A glutamine on a loop of the target, an ASCH domain-containing protein from Polyporales, meets two helices of a 74-residue minibinder. Around it lie tyrosines and positively charged side chains.

Target: MPPSRNRNHRIEKSDRASPQSPSSHASTSRSSRGSRQNASGRVFTDVILTIKPVYAGLIRKREKNHEFRGYRLRAGVQRLWLYESSPVCALTCLIETAAPKVPGEICDPSGIGNDEFDAGQSASYAYPILGLFTLGQPVSRVEMKARFGVYAPQGYCYAKEQLLTGLPLDVMDRSF

Starting binder: MAKLSEEQKRAILARVRAAEGITEEDIEVLEELLFSPEASDKEFVNFLKDQLFMYEQMGSSLAALYRSILEEIQ

That glutamine is the target's Q154. Every structure and binding effect here comes from computation, and none has been measured. Each variant adds mutations to the running best, initially the starting binder, and they are kept only if it comes out ahead.

## Positions 39 and 54

What does A39V/M54E do? Predicted affinity is lower. Neither the binder's loop residue A39 nor M54 in helix 3 has a steady target contact beforehand, and the variant cannot be placed reliably, so contacts offer no explanation.

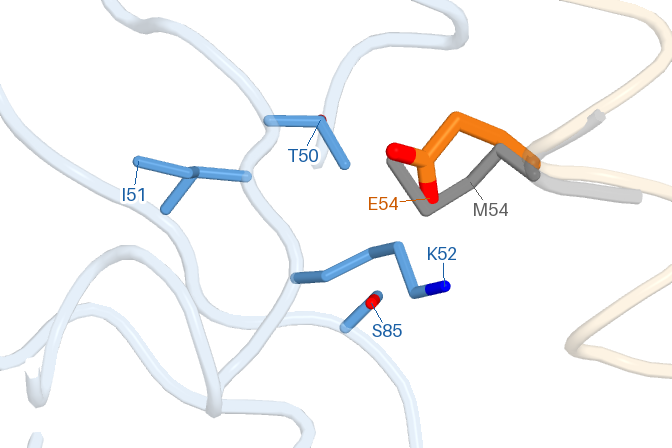
M54E in orange, the old side chain in gray, and target T50, K52 and S85 in blue. In every panel, a dashed line is a polar contact in that particular model; a bond that most other predictions lack is treated as absent in the text.

## Positions 29 and 51

How does V29Y/Q51D fare? It comes out behind in the prediction. V29, in helix 2, rests against target Y156, while Q51, in helix 3, hydrogen-bonds to the target's Q154 backbone. The new pose is uncertain, but tyrosine may be too bulky or aspartate too short.

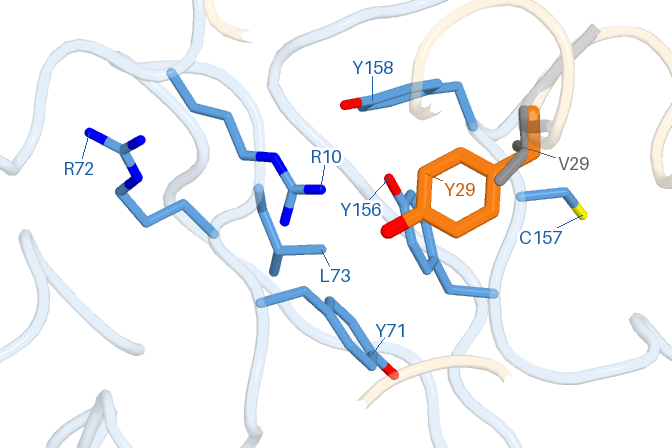
V29Y with target Y71, Y156 and Y158.

## Positions 32 and 37

Is E32D/P37D an improvement? It is predicted to be damaging. Binder E32, in helix 2, forms a salt bridge with target R74 and a hydrogen bond with Y158, while loop residue P37 has no regular partner. No dependable pose emerges; aspartate may keep the charge but lack the reach.

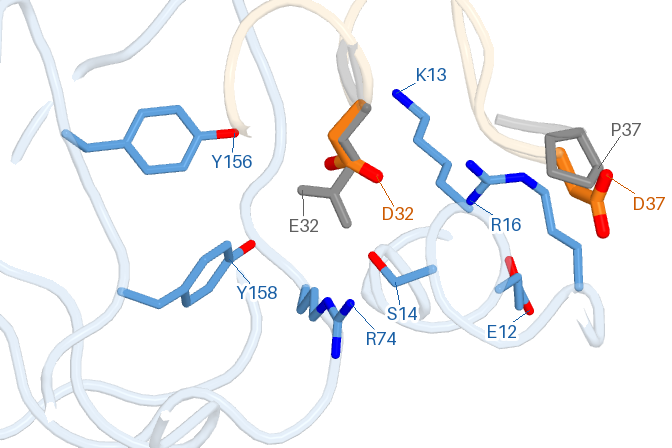
E32D/P37D with target R74, Y156 and Y158.

## Positions 39 and 50

What about A39Q/D50L? Predicted affinity is far lower, and the placement is unclear. Binder D50, in helix 3, only grazes target G70 and Y71, and A39 has no steady partner, so the old contacts hardly explain so large a drop.

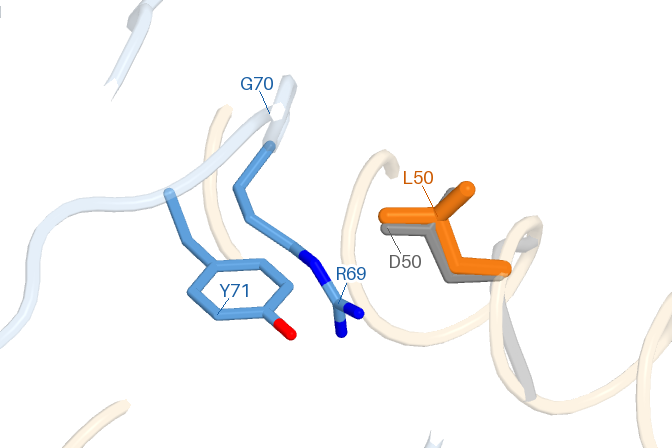
D50L with target R69, G70 and Y71.

## Positions 32 and 38

Where does E32Q/E38K land? Behind, in the prediction, and without a settled pose. Glutamine cannot form E32's salt bridge with target R74, and lysine puts positive charge where loop residue E38 brushes target R72. Either could suit this arginine-rich edge poorly.

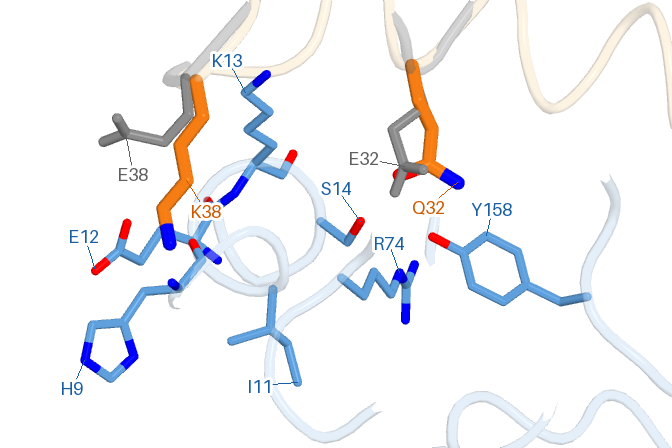
E32Q/E38K with target K13, R74 and Y158.

## Positions 35 and 47

Does the target accept F35H/F47Y? The pair is predicted to be damaging. F35, in helix 2, has no lasting target contact, but F47, in helix 3, lies against target Y71 and Y156. An added hydroxyl might fit badly there, though the variant's geometry is unresolved.

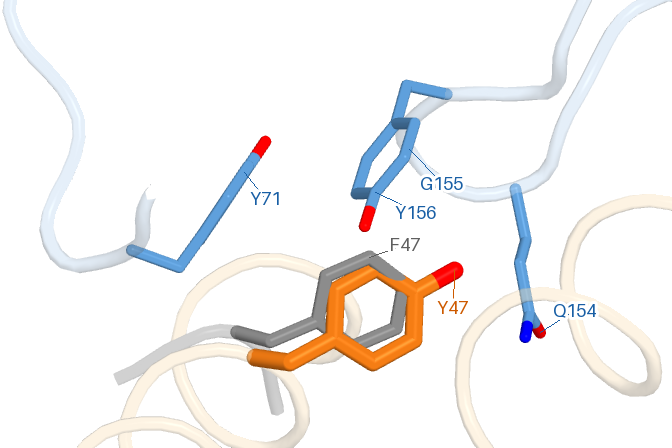
F47Y with target Y71, G155 and Y156.

## Position 50

What does D50E do alone? Predicted affinity is lower. The aspartate's slight touch on target G70 and Y71 gives way to an uncertain pose, leaving the reason open.

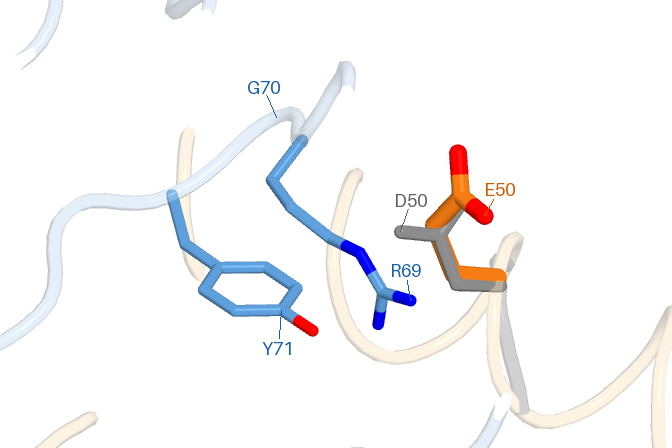
D50E with target R69, G70 and Y71.

## Positions 36 and 43

What follows from S36Y/E43K? The variant comes out far behind in the prediction, with no trustworthy placement. Loop residue S36 has no steady partner. E43, in helix 3, nestles against target Y71 and Y125, hydrogen-bonds to Y125 and the R72 backbone, and pairs with R72's charge. Lysine plausibly turns that attraction into repulsion.

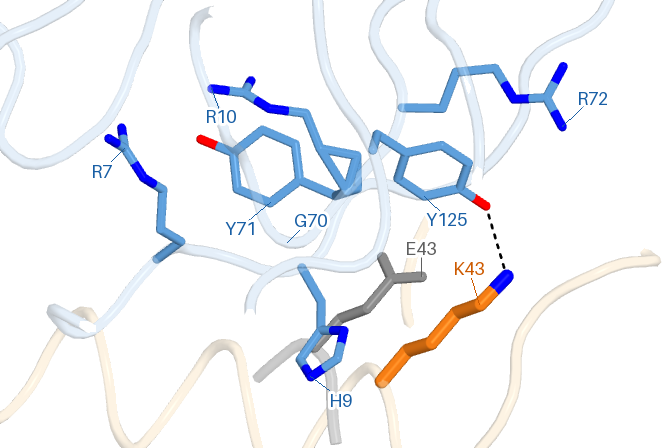
E43K with target Y71, R72 and Y125.

## Positions 43 and 50

And E43D/D50E? It is predicted to be advantageous and becomes the running best. D43 gives up the salt bridge to target R72 but keeps the packing and hydrogen bonds. E50 now hydrogen-bonds to the target's G70 backbone and leans on Y71. Since D50E alone falls behind, shortening residue 43 may allow a shifted pose that suits the longer residue 50.

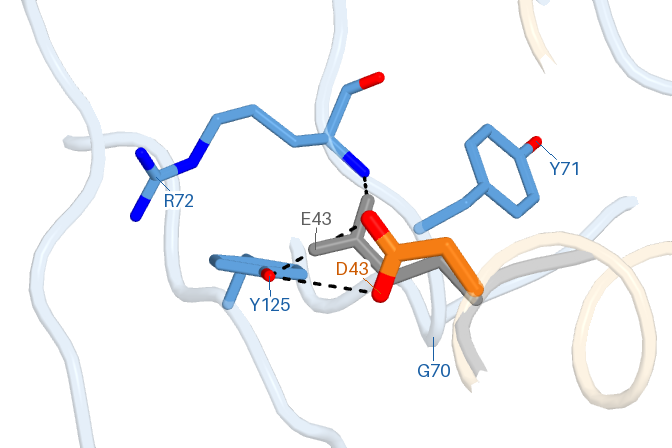
E43D with target Y71, R72 and Y125.

## Position 51

Does Q51H help? Predicted affinity is lower. Binder Q51 by now only skims target Q154 and G155, whereas histidine presses against both and hydrogen-bonds to Y71 as the binder moves. Added contacts need not improve a design, and these do not explain the loss.

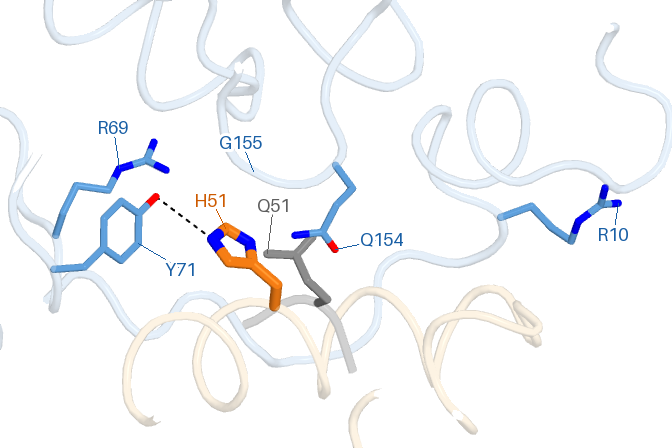
Q51H with target Y71, Q154 and G155.

## Positions 39 and 59

What do two loop prolines, A39P/G59P, bring? They come out ahead in the prediction and are kept. Neither old residue has a steady contact; P39 just brushes target R72, and P59 stays unengaged. Target Q154 loses a hydrogen bond with binder Y55, but gains one with Y66 and packing from Y66 and Q51. Stiffer loops may favor this pose.

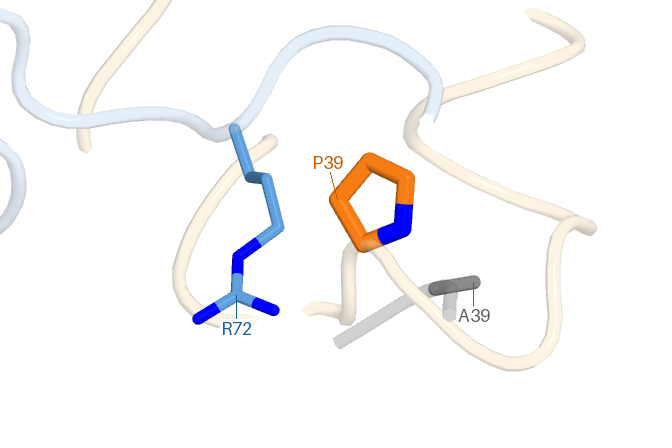
A39P with target R72.

## Positions 25 and 43

How does E25R/D43L compare? Predicted affinity is far lower, with no reliable pose. E25, in helix 2, lies on target Y151 and forms a salt bridge with K160, which arginine cannot do. Leucine's side chain likewise cannot replace D43's hydrogen bond to the target's R72 backbone.

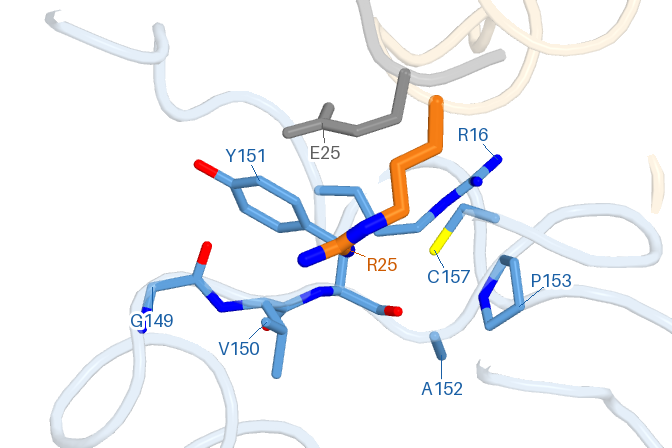
E25R with target V150, Y151 and C157.

## Positions 25 and 47

What happens with E25M/F47V? It is predicted to be damaging. M25 trades the salt bridge for packing against target V150, C157 and K160, retaining Y151. V47 keeps target Y71 but loses G155 and Y156. As the pose shifts, binder E50 swaps target G70 for an R69 salt bridge and a Y71 hydrogen bond, and binder Y66 leaves Q154. Losing the charge or the ring could outweigh the gains.

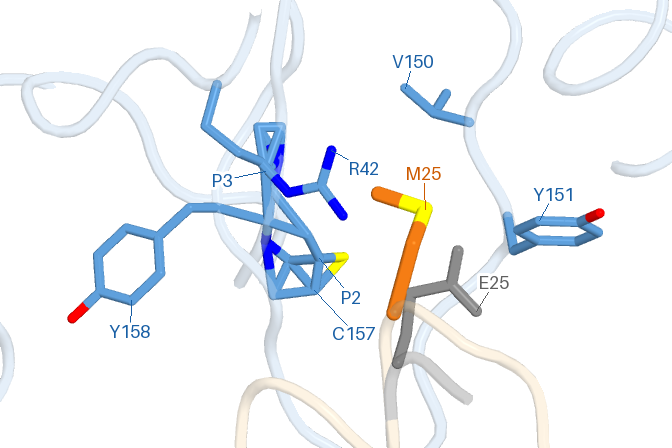
E25M with target V150, Y151 and C157.

## Positions 32 and 55

What is the effect of E32A/Y55A? The prediction puts it far behind and cannot position it with confidence. Alanine probably replaces neither E32's bonds and packing with target R74 and Y158 nor the contact of binder Y55, in helix 3, with Q154.

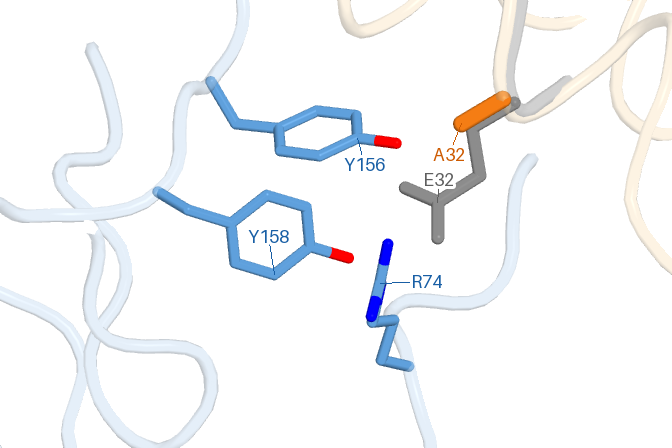
E32A with target R74, Y156 and Y158.

## Positions 25 and 53

What about E25R/F53L? Predicted affinity is lower. R25 still lies on target Y151, but its positive charge now sits near K160, and binder D26 loses its hydrogen bond to the Q154 backbone. Residue 53, in helix 3, has no steady contact either way. Repulsion is a likely cause, and the steeper fall of E25R/D43L suggests an extra cost from D43L.

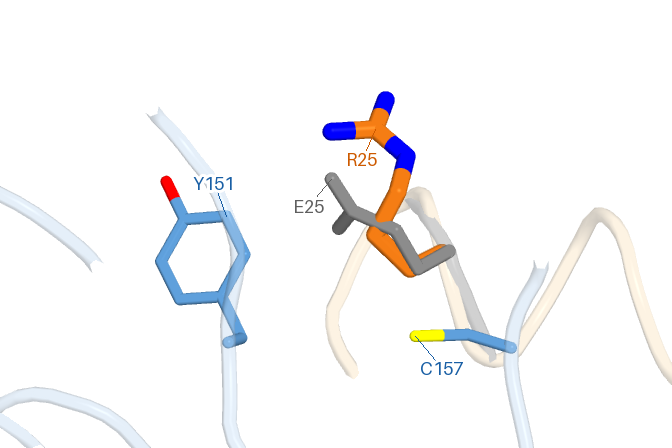
E25R with target Y151 and C157.

## Position 39

How does P39N fare? It is predicted to be advantageous and joins the running best. Where proline only grazes target R72, asparagine hydrogen-bonds to its backbone, a plausible source of the gain. In the adjusted pose, binder E25 switches from target K160 to R42, and L33 meets Y71. Binder E32 gains a hydrogen bond to Y156 but loses packing on R74.

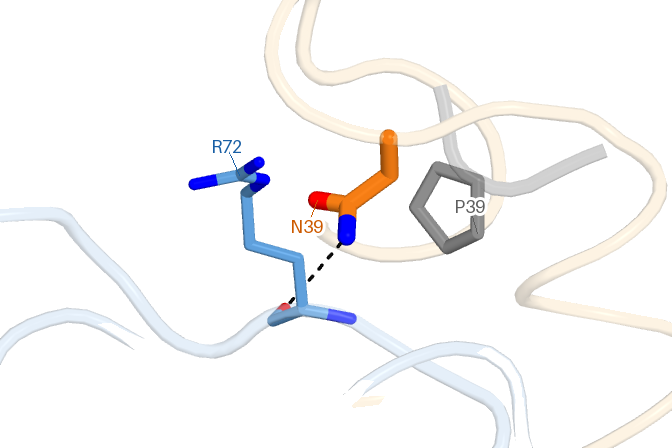
P39N with target R72.

## Positions 29 and 58

What does V29T/M58L change? Predicted affinity is higher, and both mutations stay. V29 contacts target Y156 and C157; the similarly sized threonine drops C157, keeps Y156 and hydrogen-bonds to its backbone. Loop residue L58 settles on target Q154, whereas M58 has no steady partner. Binder D26, L33 and Y55 also gain packing on target Q154, Y156 and T50, respectively. Either mutation could be responsible.

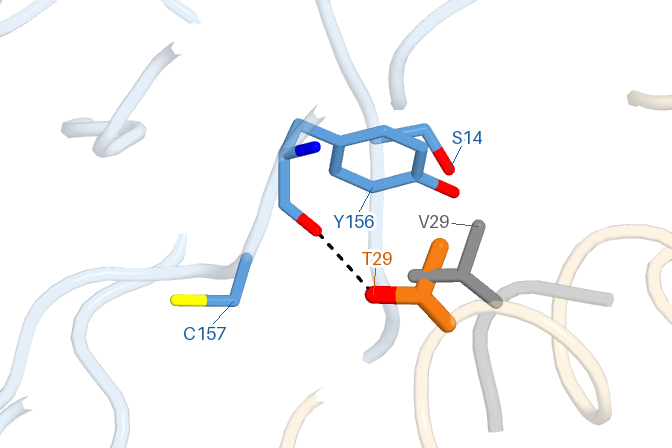
V29T with target Y156 and C157.

## What the target wants

The overall best carries V29T/A39N/E43D/D50E/M58L/G59P. It comes out far ahead of the start in the prediction, with a confidently modelled interface.

Final binder: MAKLSEEQKRAILARVRAAEGITEEDIETLEELLFSPENSDKDFVNFLKEQLFMYEQLPSSLAALYRSILEEIQ

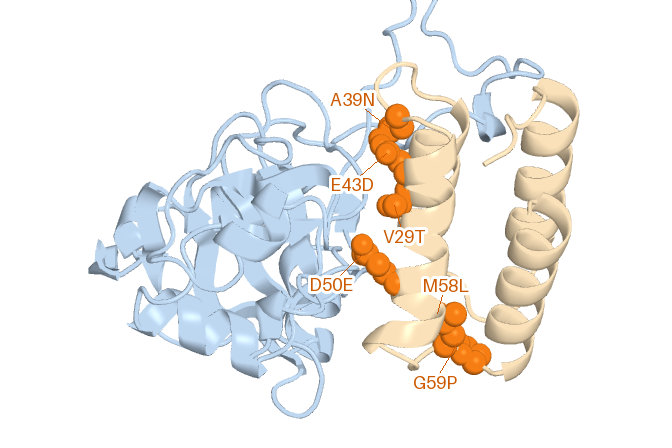
The final complex, with the target pale blue, the binder pale orange and side chains that differ from the start as orange spheres.

The predictions favor acidic side chains facing the target's basic residues: glutamate at binder positions 25 and 28 for R42, and at 32 for R74. They also favor polar groups that reach the target's backbone, with D26 at Q154, T29 at Y156, N39 and D43 at R72, and N46 and E50 at G70. E50 is favored only in company with D43.

For packing, the modelled interface sets binder F47 and L33 against target Y71 and Y156, and gathers Q51, L58 and Y66 around Q154. Binder Y55 rests on target T50 and K52.

The predictions disfavor histidine at binder position 51. Less certainly, since these mutations come in pairs, they argue against positive charge at 25, 38 or 43, leucine at 43, a bulky ring at 29, shortening or neutralizing E32, and replacing F47 or Y55.